Target, a HEPN domain-containing protein from Clostridium: MDFNELKNYSDKNKYILSTIPKATEDYISARCLIINGILNNGLILVKEAIDKYLKAYIWINDENFDPRGKSFTLEELVESAKKNGLDLAIYTGLIRKISEFYKLRYTDNLFKLKEYKAEDLYEIDSLIIYLNNSLKLPPEIKFRILGIEHYISFDLANSIEIPKNHYLKWLEENNKPVKGLIKKLEPEYFAFKRSLTP

Starting binder, a 76-residue minibinder: MSLDDFLSDALNRAMMLLKHIDMVSPAEVRRRLRALERDARKAAARRAEFTEDMKIKHRLLRQDIRAIRRRLARMR

Predicted starting complex, target first:
């Protein structure tokens, strides 16, 4: 997308066009860190991704919401998204856990005392895919945002190349949201990834 | 693959190439650009079948092809 196209969009559309790809990149980076055992930084990026998806969701559904230059807690974003029709009931526990972790993110020793379970990555994947799929992107920009399935394919291709412990193999075999996206992927997408120069 | 899926796939490949173009060799950029140009022409031959979404996707694909050409012209 060239600069002249970008400058013709409304402020909301410019925000969505920059923010949603960044949210997706934060999530993919988070997955990469988590599967390689760098849990603290991975969970920070999960929270950053959730914030961005929620801000975009709220602005799409409330024209008077403008998050630029403003600070919000995750709790505030969740409540605003709920008021705008987003059902987050099944993710309440995960969101609370991420919010509590994020408030303590600079205390790595505290996080090491907490149990991280394989199901947390599964539930994170589920939440992110749900948030992404809940976006009702404006028609004028919906084809300018690369589908999250293309990012997940790239991440899984890298994961296949890395020696896997029991935990990662279990996640790939039992993570239904990720499996569903993989089935939609074209073989040429993996060929594109392999053709990138070092 | 439907014409709509064909256009979506081509557009996604163009967007991904632009996103990572500085990490792709000029020779590989040229190869992918030629493939995208061919795919844009194949879709245009079926223009009578275009829905409104397909018209938008085809227009955006052509815009990205032009952007890739401009970037390639600046590469060594």
């Amino acid at each position: 997308m060239d600069f002249n196209e970008l400058k013709n969009y409304s402020d909301k559309n410019k925000y969505i066009l920059s923010t949603i790809p960044k949210a997706t990149e934060d999530y993919i980076s988070a997955r990469c860190l988590i599967i390689n055992g760098i849990l603290n930084n991975g969970l920070i990026l999960v929270k950053e991704a959730i914030d961005k998806y929620l801000k975009a969701y709220i602005w799409i559904n409330d024209e008077n919401f403008d998050p630029r230059g403003k600070s919000f807690t995750l709790e505030e974003l969740v409540e605003s998204a709920k008021k705008n029709g987003l059902d987050l009931a099944i993710y309440t526990g995960l969101i609370r856990k991420i919010s509590e972790f994020y408030k303590l993110r600079y205390t790595d020793n505290l996080f090491k005392l907490k149990e991280y379970k394989a199901e947390d990555l599964y539930e994170i994947d589920s939440l992110i895919i749900y948030l992404n799929n809940s976006l009702k992107l404006p028609p004028e920009i919906k084809f300018r945002i690369l589908g999250i399935e293309h990012y997940i394919s790239f991440d899984l291709a890298n994961s296949i190349e890395i020696p896997k412990n029991h935990y990662l193999k279990w996640l790939e075999e039992n993570n239904k949201p990720v499996k569903g996206l993989i089935k939609k992927l074209e073989p040429e997408y993996f060929a594109f990834k392999r053709s990138l120069t070092p | 693959m439907s014409l709509d899926d064909f256009l979506s796939d081509a557009l996604n490949r163009a967007m991904m190439l632009l996103k990572h173009i500085d990490m792709v060799s000029p020779a590989e950029v040229r190869r992918r650009l030629r493939a995208l140009e061919r795919d844009a022409r194949k879709a245009a031959a079926r223009r009578a079948e275009f829905t409104e979404d397909m018209k938008i996707k085809h227009r955006l694909l052509r815009q990205d092809i032009r952007a890739i050409r401009r970037r390639l012209a600046r590469m060594r």

The binder met its site with two helices. Helix 1 lay across target L146 and H150 and paired its K19 with target E25. Helix 3 covered target F143 and R144, with salt bridges from binder D53, D64 and R70 to target K142, R144 and D2. All structures and binding outcomes here were computed, not measured.

The first step was N12D/L17I/L18K/L60R. Binder N12 had hydrogen-bonded to target H150 and L60 had rested on target R144, while L17 and L18 made little or no contact. Introducing these edits lowered the predicted affinity. No reliable pose emerged, but an arginine facing R144 may have brought charge repulsion.

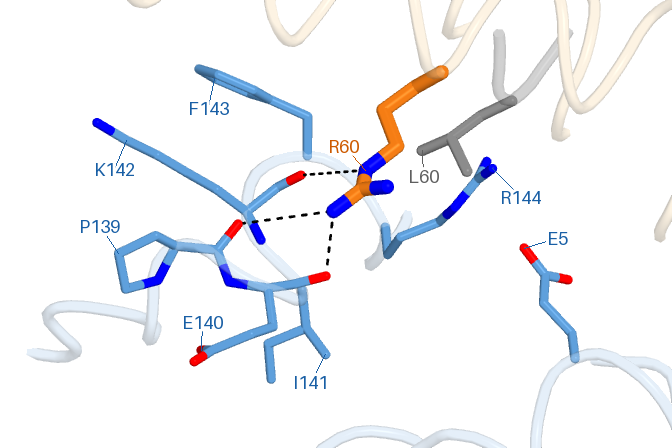
L60R near target F143 and R144, with the old side chain gray, the new one orange and target residues blue. The close-ups each come from a single predicted structure, whose polar contacts are dashed; the text counts only contacts that most of the models share.

Next came M16L/M23R/K57L/L60Y. Binder M16, K57 and L60 had touched target L146, F143 and R144 respectively, and M23 had no stable partner. The predicted effect on binding was strongly positive, and all four edits were kept. In a shifted pose, Y60 lay against target E140, F143 and R144 and hydrogen-bonded to the E140 backbone. L16 added target F154, L57 stayed on F143, and R23 remained free. Tyrosine's broad ring and polar tip plausibly suited this partly charged surface, though the credit belonged to the set.

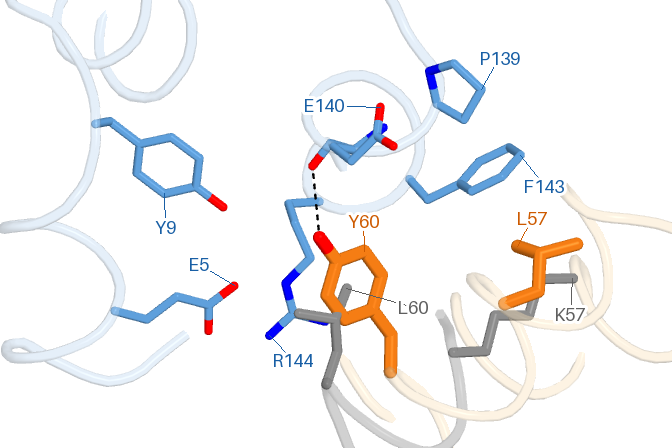
L60Y and K57L beside target E140, F143 and R144.

K19R/V24L/Y60H changed the lysine paired with target E25, a loop valine grazing target F154, and the new tyrosine. It left the modelled hold much looser than in the best design so far. R19 kept the salt bridge and added target Y151, and L24 found no partner. H60 engaged only R144, so the shorter ring's loss of E140 and F143 was a likely cost.

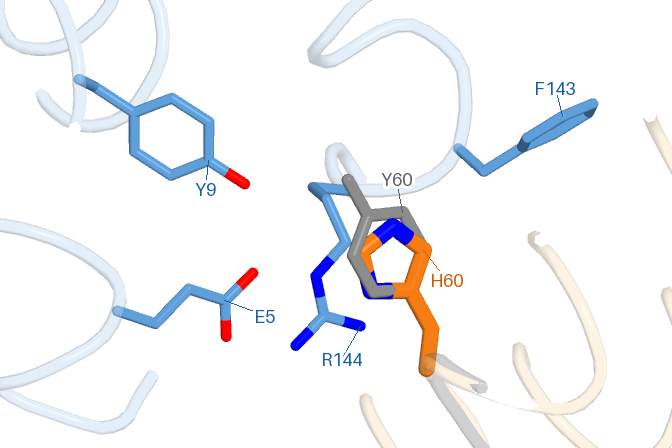
Y60H near target F143 and R144, with the old binder laid onto the new pose.

In N12F/K19Y/D64N, the old N12 had touched target L146 and H150 and bonded to the G147 backbone, while K19 and D64 had paired with target E25 and R144. Next to the best design so far, this variant was predicted to bind far worse. Its placement was uncertain, but removing the charges behind both salt bridges could explain the drop.

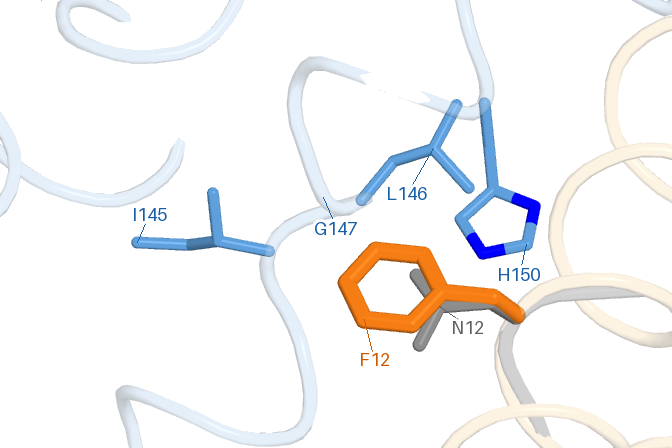
N12F near target L146, G147 and H150, with the variant laid onto the earlier pose.

D9K/N12S/K42E revisited N12, along with D9, which brushed target H150, and K42, away from the interface. These edits raised the predicted affinity and were carried forward. S12 hardly reached the target, but the pose moved: K9 met target E186, binder R13 formed a salt bridge to it, and L16 reached target Y189 and F192. Binder H20, R23 and V24 also lay against the target's C-terminal end. A positive charge near E186 and a smaller residue at 12 may together have favored this position.

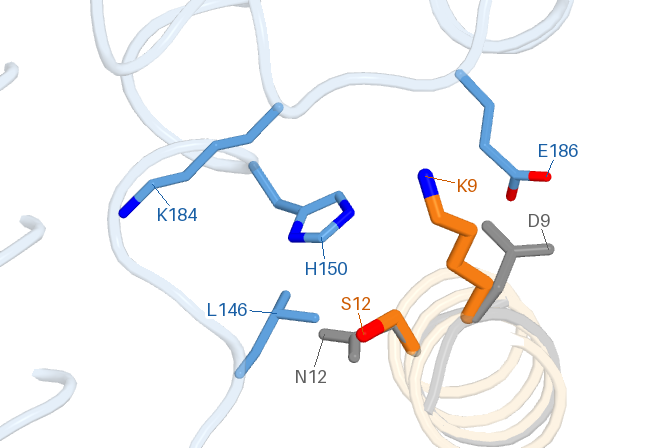
N12S and D9K near target L146, H150 and E186, with the old binder laid onto the new pose.

The next step, M15L/L18N/I56M, replaced M15 on target R144 and L146, L18 at the fringe by target M1, and I56 on target F143. Its computed effect on binding was negative. L15 kept the same partners and M56 added target E140, so the contacts did not explain the loss. A polar asparagine at 18 may have suited the binder's own helix poorly.

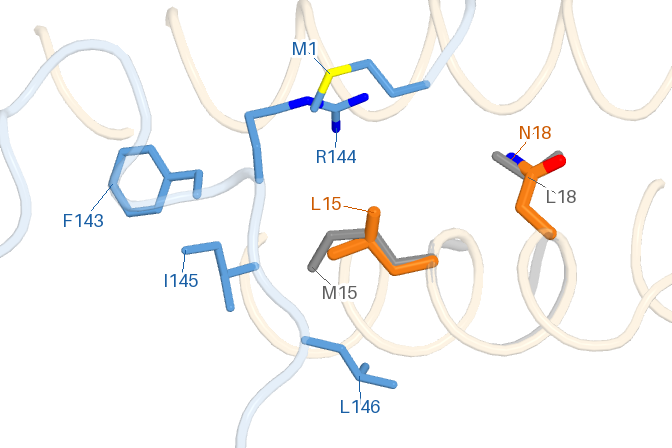
M15L and L18N with target M1, R144 and L146.

L16M/L57K/Y60F restored two starting residues and removed the tyrosine's hydroxyl. L16 had touched target H150, Y189 and F192, L57 had touched F143, and Y60 had bonded to the E140 backbone. The predicted hold became looser. K57 still met F143, but F60 kept only R144, M16 fell back to target L146, and binder R13 lost E186. The hydroxyl may have helped fix the pose, although it was not tested alone.

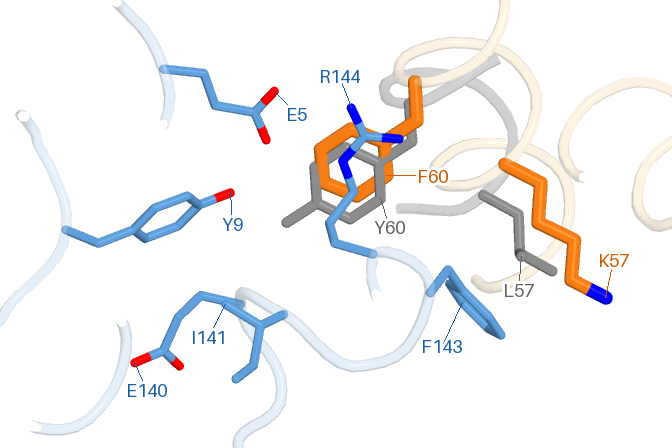
Y60F and L57K near target E140, F143 and R144.

L16M/R23M/Y60L changed 16 and 60 again, plus R23, which had rested on target L196 and hydrogen-bonded to T197. The variant bound far worse in the prediction. Both methionines settled on target F154, L60 touched only R144, and the E186 contacts disappeared. Losing attachments on both sides of the site probably compounded the damage.

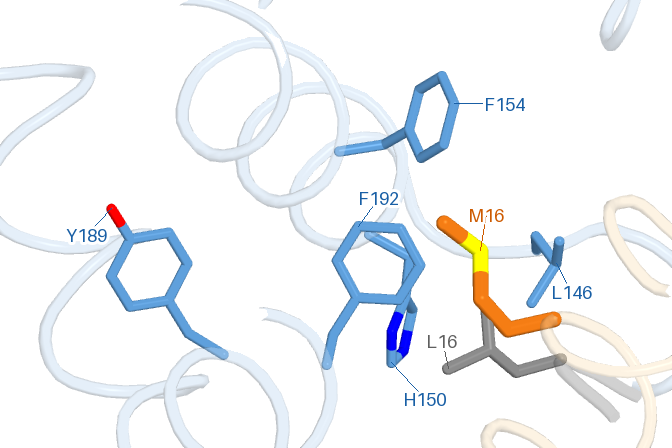
L16M among target L146, H150, F154, Y189 and F192.

Then came S12H/V24L/Y60A. S12 had only skimmed target L146 and H150, V24 had leaned on F192, and Y60 had spanned E140, F143 and R144. The edits sharply lowered the predicted affinity, and no dependable pose was found. Alanine could hardly have covered the tyrosine's surface, and histidine may have crowded position 12.

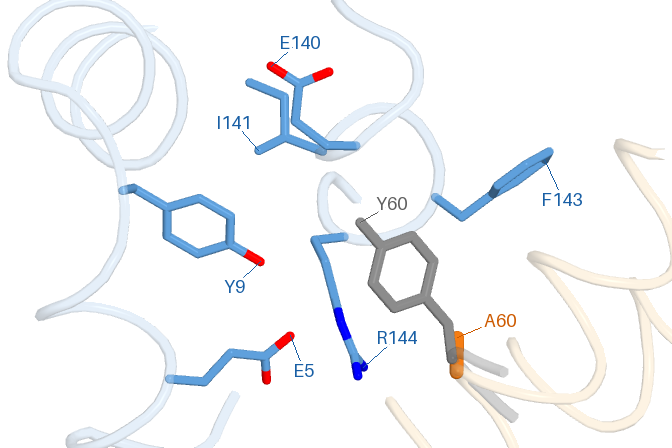
Y60A facing target E140, F143 and R144.

L16F/H20G/R23W/L57Q replaced the binder's L16, H20 and R23, which together covered target Y189, F192, L196 and T197, plus L57 on F143. The predicted effect was strongly negative. The pose shifted, leaving F16 on target L146 and H150 and both G20 and W23 without steady partners, while Q57 kept F143. Bigger rings apparently could not make up for leaving the C-terminal patch, and glycine may have weakened the helix.

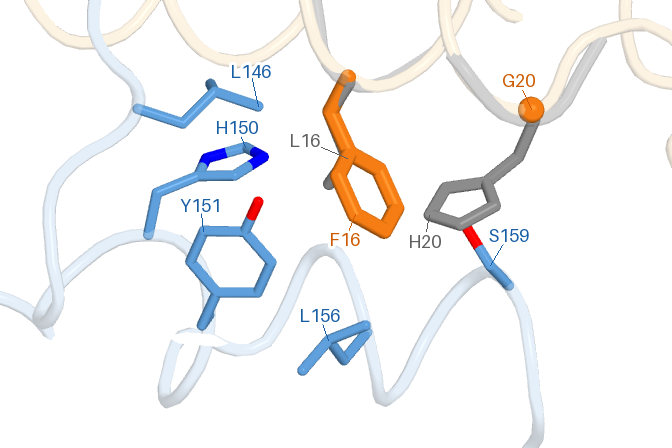
L16F and H20G near target L146, H150 and Y151, with the old binder laid onto the new pose.

In K19M/H20R/I56V, the old K19 had engaged target E25 and Y151, H20 had lain on F192 and L196, and I56 on F143. The modelled hold was left much looser. M19 kept Y151 without the salt bridge, and V56 stayed on F143. Helix 1 moved toward target I160 and away from E186, which seemed a poor trade.

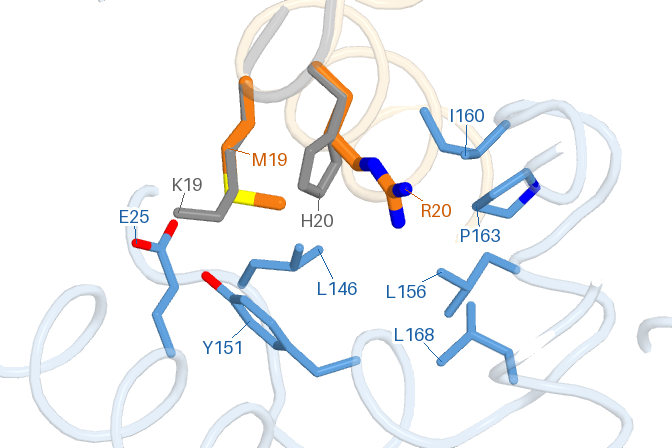
H20R and K19M near target E25, Y151 and I160, with the old binder laid onto the new pose.

A45P/D53E/A67S changed two alanines with no lasting target contact, and D53, which had paired with target K142 and touched F143. This variant was predicted to bind better and became the best design so far. E53 gave up the salt bridge and lay on target P139 and F143, while binder I56 and Y60 gained packing against E140. The longer side chain may have seated helix 3 more snugly, or proline may have stiffened the loop at 45.

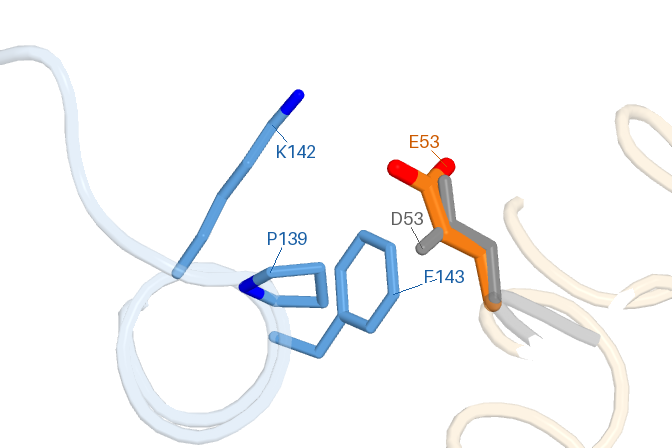
D53E beside target P139, K142 and F143.

K19Q/V24T/E53Q/Q63E altered the binder's contacts with target E25, F192 and P139/F143, along with Q63, which grazed target E5. These edits greatly reduced the expected affinity, and the binder could not be placed reliably. Plausible costs were the lost positive charge opposite E25 and the new negative one beside E5.

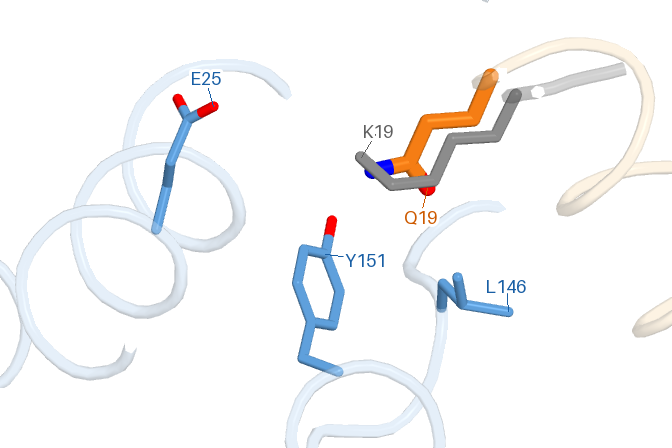
K19Q near target E25, L146 and Y151.

R23L/E53R/L57I replaced R23 on target L196 and T197, E53 on P139 and F143, and L57 on F143. The computed effect was strongly negative. I57 kept F143, but L23 found no partner, R53 sat near the like-charged target K142, and helix 1 lost E186 and Y189. Repulsion and a released loop may both have contributed.

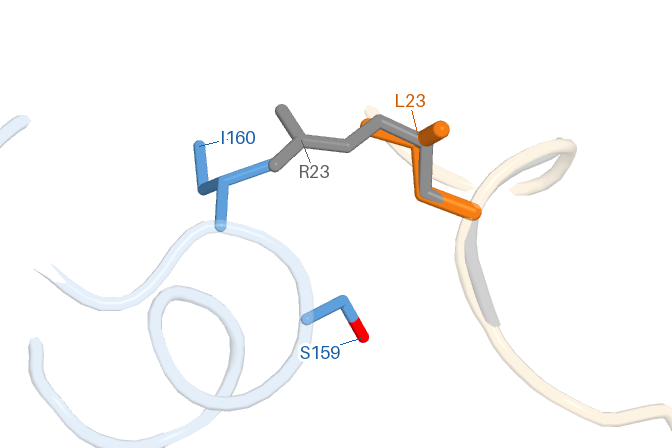
R23L near target S159 and I160, with the old binder laid onto the new pose.

Q63M/D64E/R70E changed the glutamine near target E5 and the residues paired with target R144 and D2. It left the predicted hold far looser, with no trustworthy pose. Glutamate at 70 would have faced another acid in D2, and the longer acid at 64 may have fitted R144 less well.

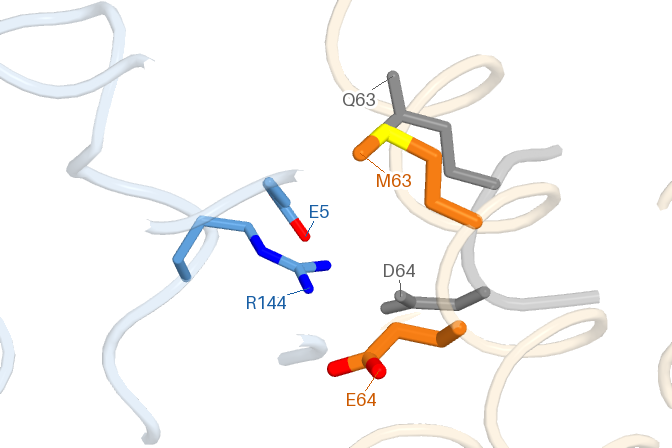
D64E and Q63M near target R144 and E5.

In R32W/I56L/Q63R, the old R32 on helix 2 had touched target F192, I56 had touched E140 and F143, and Q63 had brushed E5. The variant was predicted to bind far worse. Yet W32 added target A191, L56 added P139, and R63 formed a salt bridge with E5. Binder R13 lost its bridge to E186, but the contacts did not clearly account for so large a drop.

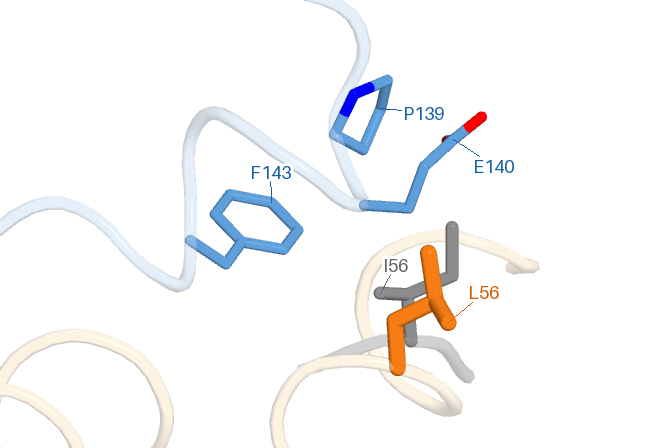
I56L against target P139, E140 and F143.

The best design overall came from the A45P/D53E/A67S step and carried D9K/N12S/M16L/M23R/K42E/A45P/D53E/K57L/L60Y/A67S. It had a confidently modelled interface and was predicted to bind far better than the start.

Final binder: MSLDDFLSKALSRAMLLLKHIDRVSPAEVRRRLRALERDAREAAPRRAEFTEEMKILHRYLRQDIRSIRRRLARMR

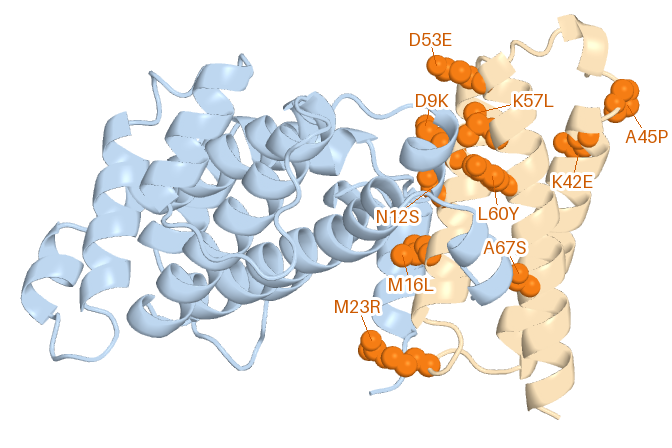
The final complex, with the target pale blue, the binder pale orange and side chains that differ from the start as orange spheres.

Since edits always came in groups, no residue's contribution was isolated, but the predictions favored a binder that held two patches at once. Around target E140, F143 and R144, they favored tyrosine at binder position 60, with its ring and backbone-binding hydroxyl, supported by hydrophobic I56 and L57 and by glutamate at 53. From target L146 across to Y189, F192, L196 and T197, they favored M15, leucine at 16, histidine at 20, valine at 24 and a hydrogen-bonding arginine at 23, with a small residue at 12.

Around those patches, the predictions favored complementary charges: binder K9 and R13 by target E186, K19 by E25, D64 by R144 and R70 by D2. They disfavored sets of edits that replaced Y60, put bulk at 12, removed those charge pairs, set like charges face to face, or drew helix 1 away from E186 and F192, even when new contacts appeared elsewhere.